The target is a tail assembly chaperone: MSDNNAQNQNDALITDFKARLAERAKSRYPTGTLIRFNRKDDKGVKRKYAALFAAKRWWTTSVVRGIALMSDQQFFDMLASDEVTKVEVATDFQRIK

The starting minibinder is: QFFEDFGVEVESVEELKNLLERFVESLESGEPVPEEYREALKSEEDIEIVKEGLKRMIKWFEE

A model of the two together, with the target as the first chain:
């Protein structure tokens, strides 16, 4: 399927790039990773967000919907948008025991 | 360091914290959570990771 005509090749390459970006993010940010960021709403106001990677999903909080479950693809597509700024990661998981 | 720009309304941050706390309490007590979240949490390990992560998230918003 990925080695057919040029149009299918372009779609496959874009899909592959996004998949490789998500894969690298997973290898860099293990389960339990916390990310915070600002996202601009439709009035142009930047609001604070946080997301947790767990159970193969991004548990993303937003004031409007509470907790949204996002796939890697959805999440990193959102982070790449112009609406999102100040993306910061917290990878310091303290051992409780 | 956490929420530097444009500030988060104290009321909106508090509402978010209350939502997250209620969700964590539901996971801890075994009360039903919405189906969407239950379908994602298939193992006890995943449940514990989510609970701990959400608690850290709440703490992070408080700082």
């Amino acid at each position: 399927m990925s080695d057919n005509n040029a149009q299918n090749q372009n779609d496959a390459l874009i899909t592959d790039f996004k998949a490789r970006l998500a894969e690298r993010a997973k290898s860099r940010y293990p389960t339990g990773t916390l990310i915070r960021f600002n996202r601009k709403d439709d009035k142009g106001v930047k609001r604070k967000y946080a997301a947790l990677f767990a159970a193969k999903r991004w548990w993303t909080t937003s004031v409007v919907r509470g907790i949204a479950l996002m796939s890697d693809q959805q999440f990193f597509d959102m982070l790449a948008s112009d609406e999102v700024t100040k993306v910061e990661v917290a990878t310091d998981f303290q051992r409780i025991k | 360091q956490f929420f530097e720009d444009f500030g988060v309304e104290v009321e909106s941050v508090e509402e978010l914290k209350n939502l997250l706390e209620r969700f964590v309490e539901s996971l801890e007590s075994g009360e039903p959570v919405p189906e969407e979240y239950r379908e994602a949490l298939k193992s006890e390990e995943d449940i514990e990771i989510v609970k701990e992560g959400l608690k850290r998230m709440i703490k992070w918003f408080e700082e």

All structures and binding outcomes described here are computational predictions, and none has been measured.

The first variant carries F2W, and the modelled interface is essentially unchanged. Binder position 2 lies in a loop, where neither phenylalanine nor tryptophan keeps a lasting contact with the target, so the larger ring seems to have nothing to act on. The starting sequence remains the working design.

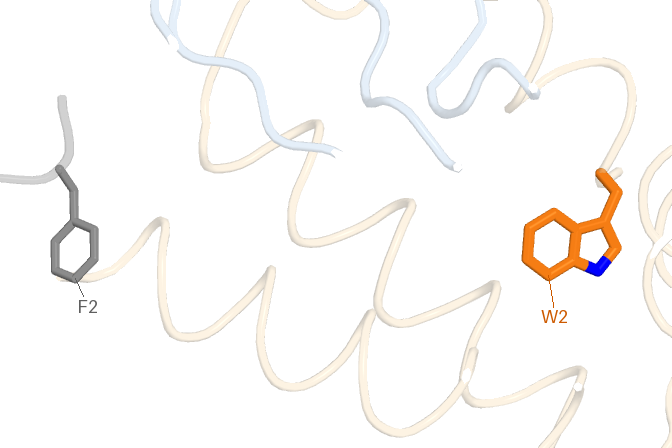
F2W, with the old binder overlaid on the new pose, the old side chain gray and the new one orange; target residues, blue in close-ups, are too distant to appear. Dashes in these pictures mark polar contacts in a single prediction; the text follows the consensus of the predictions, so the two can differ.

With E52L, in helix 3, the modelled interface holds level. The binder's Glu52 has no stable partner, and leucine only grazes target Ile96. A hydrophobic side chain helps mainly when it is buried, which this one hardly seems to be. The edit is dropped.

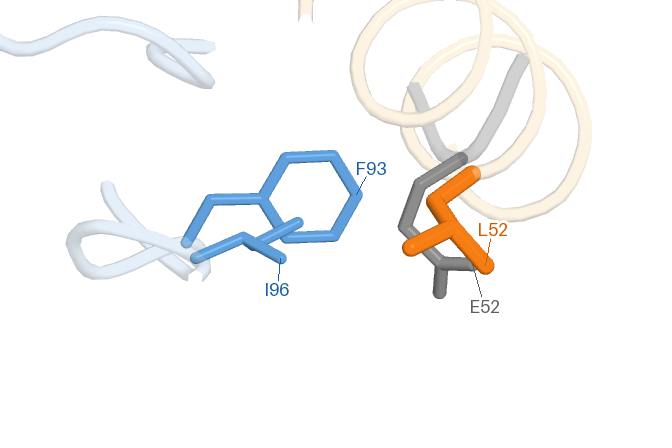
E52L beside target Phe93 and Ile96.

The next variant pairs F3L with F23L, and the modelled interface improves. Binder position 3 makes no consistent contact before or after. In helix 1, the binder's Phe23 rests against target Trp59 and Ile67, whereas leucine merely brushes Ile67. The binder also shifts, and its Leu20 and Met57 leave target Thr61. These contacts do not explain the gain, but both edits enter the working design.

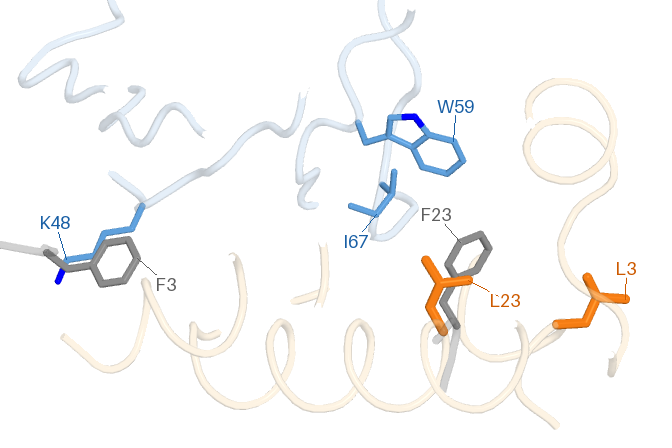
F23L and F3L, with target Lys48, Trp59 and Ile67.

Combining L23F with W60Y improves the modelled interface greatly. The binder's restored Phe23 again meets target Trp59 and Ile67. In helix 3, Tyr60 keeps the tryptophan's contacts with target Leu34, Arg36 and Ala90, gives up Ile35 and adds a hydrogen bond to Asp92. Elsewhere, binder Phe6 and Val8 gain backbone hydrogen bonds to target Ile67 and Arg65, respectively. This pairing of the binder's N-terminal loop with a target strand may account for much of the gain, though neither edit can be credited alone. Both are kept.

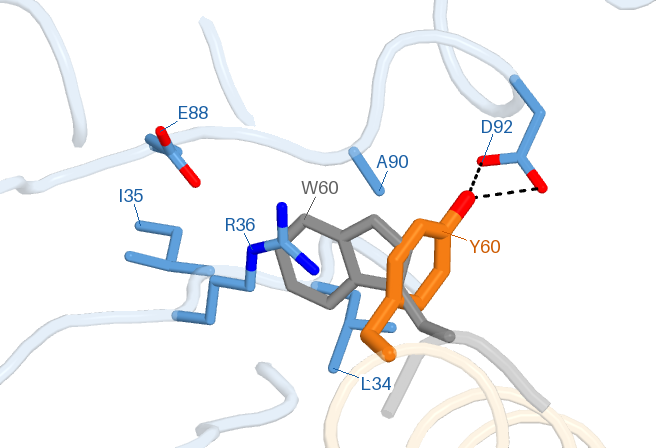
W60Y among target Leu34, Ile35, Arg36, Glu88, Ala90 and Asp92.

After D5N, the modelled interface deteriorates sharply. The binder's Asp5, in the N-terminal loop, has no regular target partner, and asparagine only skims target Ile67 and Ala68. Meanwhile, binder Val8 loses its backbone bond to target Arg65, and binder Glu63 its salt bridge to target Arg36. A residue can apparently matter without touching the target, perhaps by influencing how its loop lies. Asp5 stays.

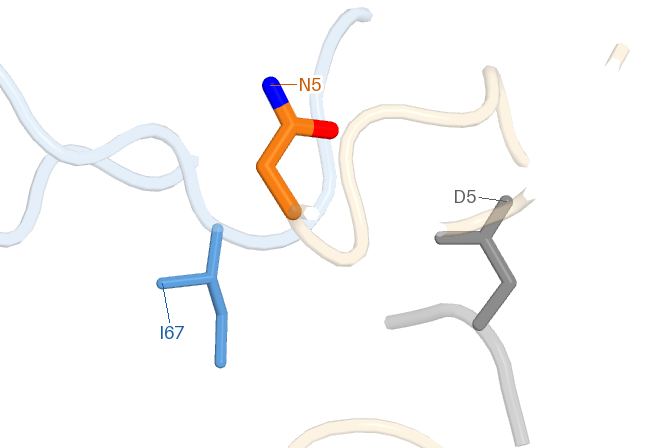
D5N near target Ile67, with the old binder overlaid on the new pose.

The edit I49F, in helix 3, makes the modelled interface deteriorate badly. The binder's Ile49 sits against target Thr31, and phenylalanine reaches Gly32 as well. However, the backbone bonds from binder Phe6 and Val8 to target Ile67 and Gly66 disappear. The bulkier ring may gain its local contact at the expense of the loop's alignment, and it is not adopted.

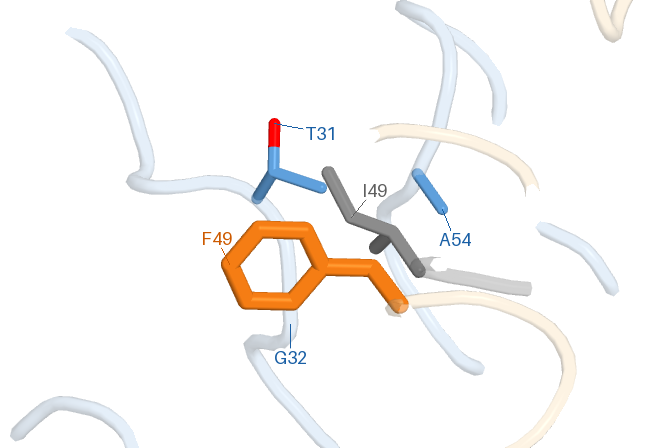
I49F with target Thr31, Gly32 and Ala54.

When E9R and V13F are made together, the modelled interface deteriorates markedly. The binder's Glu9 lies against target Val64, while arginine contacts Val63 instead. In helix 1, phenylalanine loses the faint contact that binder Val13 has with target Val63. Binder Phe6 and Val8 also lose their backbone pairing, a plausible cause that could stem from either edit. Neither is retained.

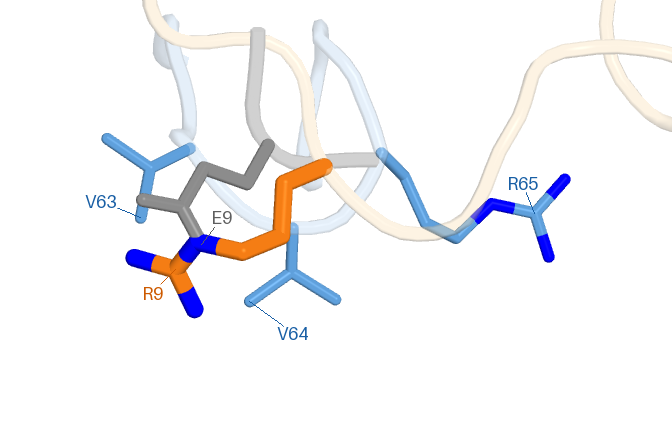
E9R alongside target Val63, Val64 and Arg65.

A variant with L19M and M57G shows a large deterioration of the modelled interface. In helix 1, Met19 adds target Gly66 to the leucine's contact with Ile67. In helix 3, the binder's Met57 nestles among target Leu34, Ala50, Ala51, Leu52 and Thr61, whereas glycine scarcely reaches Leu34 and Ala50, and the binder changes position. Emptying this mostly hydrophobic site with a residue that also destabilizes helices is the likelier cause, although the edits are not separated. Both are discarded.

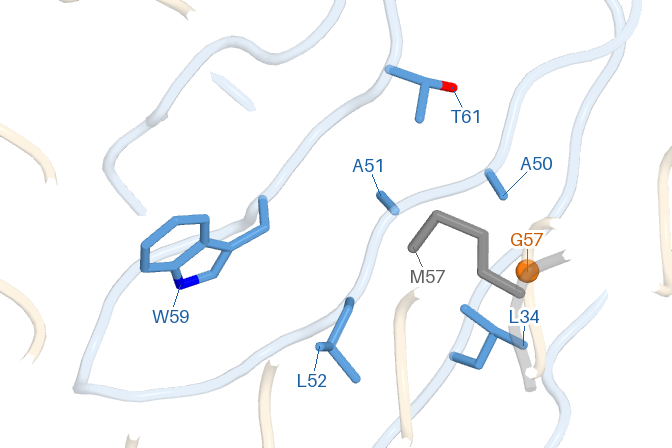
M57G amid target Leu34, Ala50, Ala51, Leu52, Trp59 and Thr61.

Next comes V8L, and the modelled interface deteriorates severely. The binder's Val8 bonds through its backbone to target Arg65 and Gly66, but leucine makes only glancing contact with Val64 and Arg65. The bond from binder Phe6 to target Ile67 goes too. Valine branches close to the backbone and favors an extended chain, which may be what this pairing needs. The working design keeps Val8.

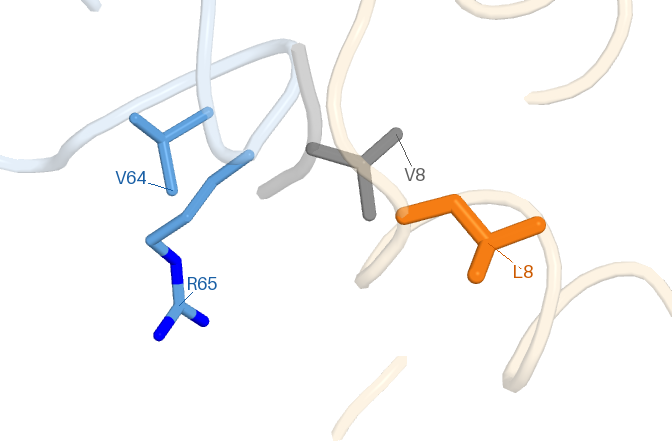
V8L next to target Val64 and Arg65.

With V8D and L41S, the modelled interface again deteriorates greatly. Aspartate at binder position 8 forfeits the valine's backbone bonds and just brushes target Gly66, consistent with its weaker preference for strands. In another binder loop, Leu41 leans on target Trp59, a contact that the small, polar serine does not maintain. Either loss could matter, and neither edit goes forward.

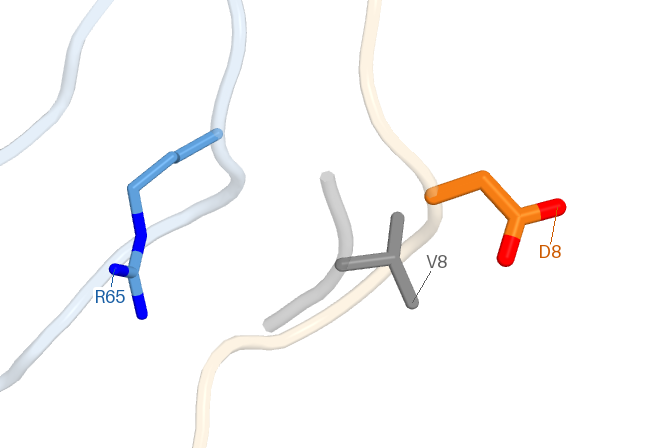
V8D with target Arg65.

Pairing E9V with D46N brings a steep deterioration in the modelled interface. Valine at binder position 9 trades the glutamate's firm contact with target Val64 for slight ones with Val63 and Val64, and binder Phe6 and Val8 lose their backbone bonds. In helix 3, Asn46 meets target Ala55 just as aspartate does. The contacts point toward E9V without proving it responsible, and the pair is set aside.

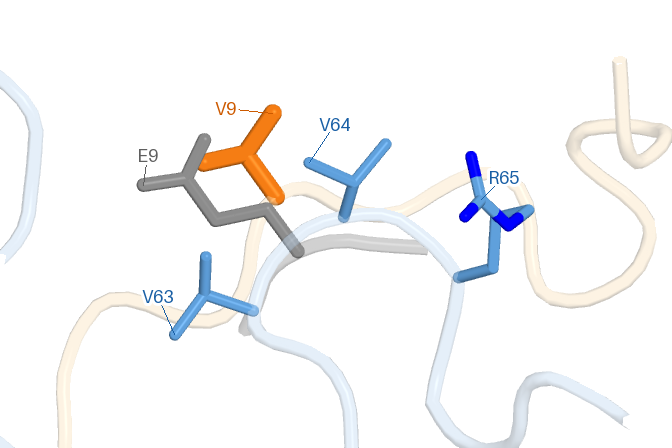
E9V beside target Val63, Val64 and Arg65.

The single edit F61Y, in helix 3, improves the modelled interface. The binder's Phe61 contacts target Lys48, Tyr49, Ala50 and Thr61. Tyrosine stays against Lys48 and Ala50 while hydrogen bonding to the backbones of target Ala50 and Thr61 and to the Thr61 side chain. Its hydroxyl probably helps by satisfying polar groups that a bare ring cannot. The neighboring binder Tyr60 exchanges target Leu34 and Ala90 for Ala50. Tyr61 joins the working design.

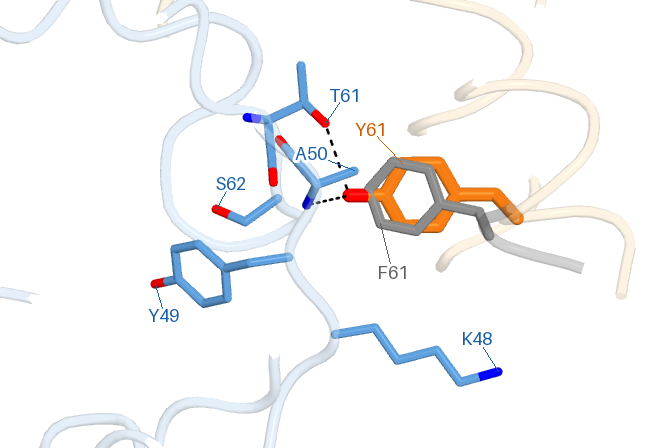
F61Y among target Lys48, Tyr49, Ala50, Thr61 and Ser62.

Under L16S, in helix 1, the modelled interface deteriorates strongly. The binder's Leu16 presses against target Ser62 and Val63, while serine only lightly touches Val63 and Val64. The binder moves, losing the backbone bonds from its Phe6 and Val8 to target Ile67 and Arg65. Leucine's nonpolar bulk may brace the helix beside this strand, and it is retained.

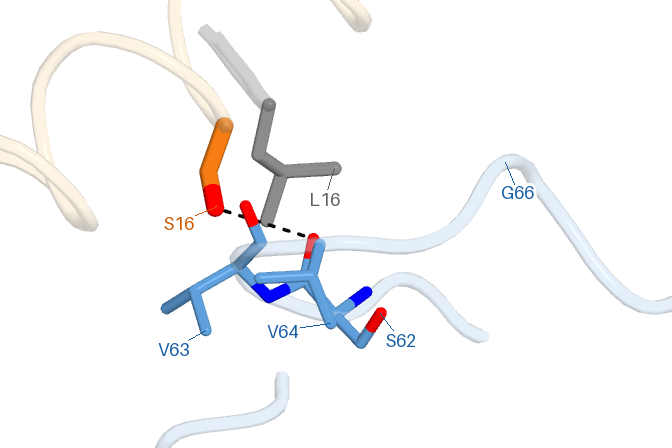
L16S with target Ser62, Val63, Val64 and Gly66.

The variant carrying F6M and F23I sees the modelled interface deteriorate substantially. The binder's Phe6 both rests on target Ile67 and bonds to its backbone, whereas methionine holds no lasting contact. Isoleucine at binder position 23 keeps target Ile67 but loses Trp59, and binder Val8 comes unpaired. Since the earlier F23L variant improves despite losing Trp59, disruption of the loop seems the stronger explanation, though either edit could cause it. Both phenylalanines stay.

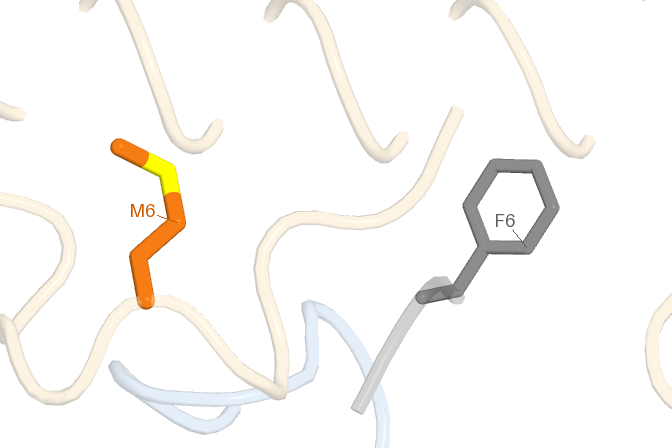
F6M, with the old binder overlaid on the new pose and no target residue near enough to draw.

Introducing G53W into helix 3 causes the modelled interface to deteriorate. The binder's Gly53 hardly reaches target Leu34 and Leu52. Tryptophan engages both, along with Gly32, but binder Arg56 loses its contact with target Leu34. The large ring may crowd a spot where the helix sits close to the target, so added contact need not mean a better fit. Glycine remains.

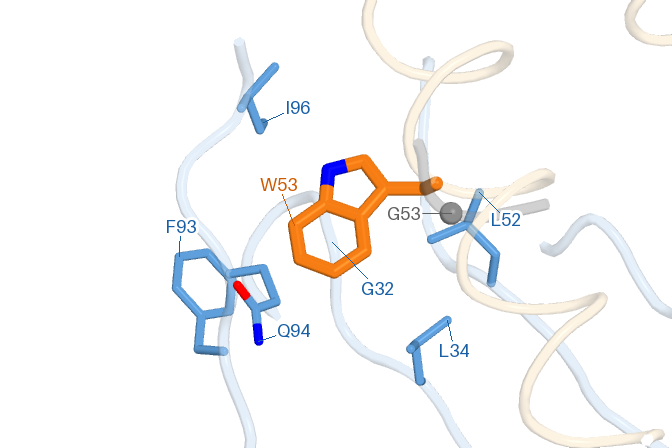
G53W with target Gly32, Leu34, Leu52, Phe93, Gln94 and Ile96.

The edit E9Q leaves the modelled interface about the same. Glutamine lies against target Val64 as the binder's glutamate does, suggesting that shape matters more than negative charge at this loop position. The working design keeps Glu9.

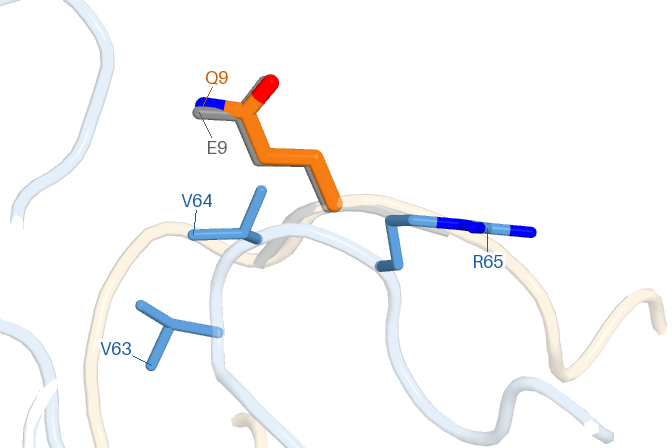
E9Q near target Val63, Val64 and Arg65.

With D46N alone, the modelled interface shows no appreciable change. Both side chains at binder position 46 contact target Ala55, so this charge also appears dispensable. That strengthens the case against E9V in the earlier pair, although that variant lacks Tyr61. Asp46 is retained.

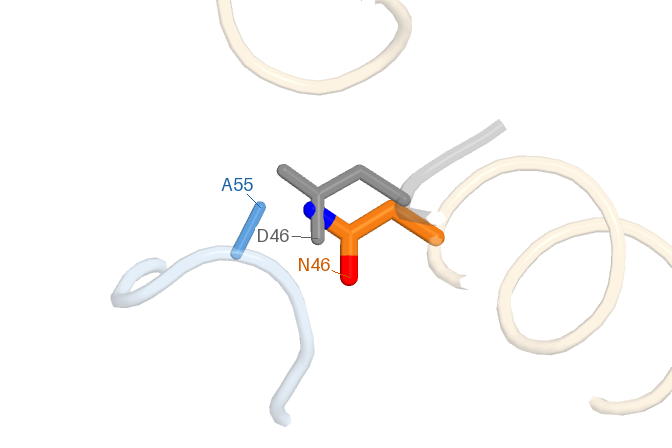
D46N beside target Ala55.

The best design overall carries F3L, W60Y and F61Y, and its modelled interface, which is predicted with confidence, improves greatly on the start: QFLEDFGVEVESVEELKNLLERFVESLESGEPVPEEYREALKSEEDIEIVKEGLKRMIKYYEE

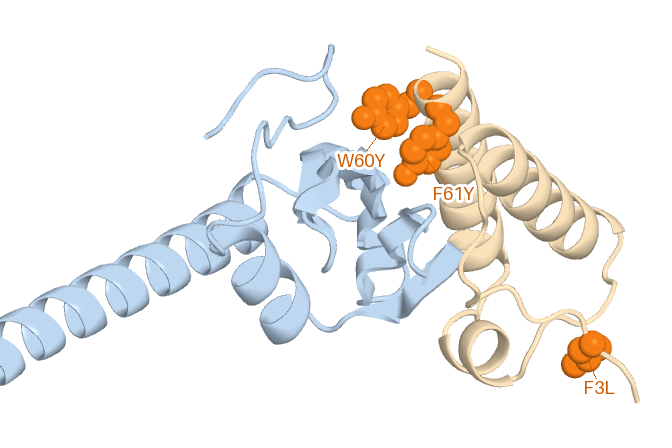
The final complex, with the target pale blue, the binder pale orange and the side chains that differ from the start as orange spheres.

For this target, the predictions favor a binder loop that pairs its backbone with the stretch from target Val63 to Ile67, here through binder Phe6, Val8 and Val10. Every large deterioration comes with some loss of that pairing. Within the loop, they favor aspartate at position 5, valine at 8, and glutamate or glutamine at 9, with hydrophobic support from Leu16 in helix 1.

The favored design also covers target Trp59 and Ile67 with nonpolar and aromatic side chains, including binder Leu19, Leu20, Phe23, Tyr37, Leu41 and Val50, and sets binder Met57 against target Leu34 and Ala50 to Leu52. Tyrosine is preferred at binder position 61, where it adds hydrogen bonds, while the support for Tyr60 and Leu3 comes only from paired edits. The predictions argue against large rings at binder positions 49 and 53, against a small polar residue at 16 and, less certainly, against shrinking 41 or 57. Above all, they disfavor edits that unseat the loop from the target strand, however conservative those edits look.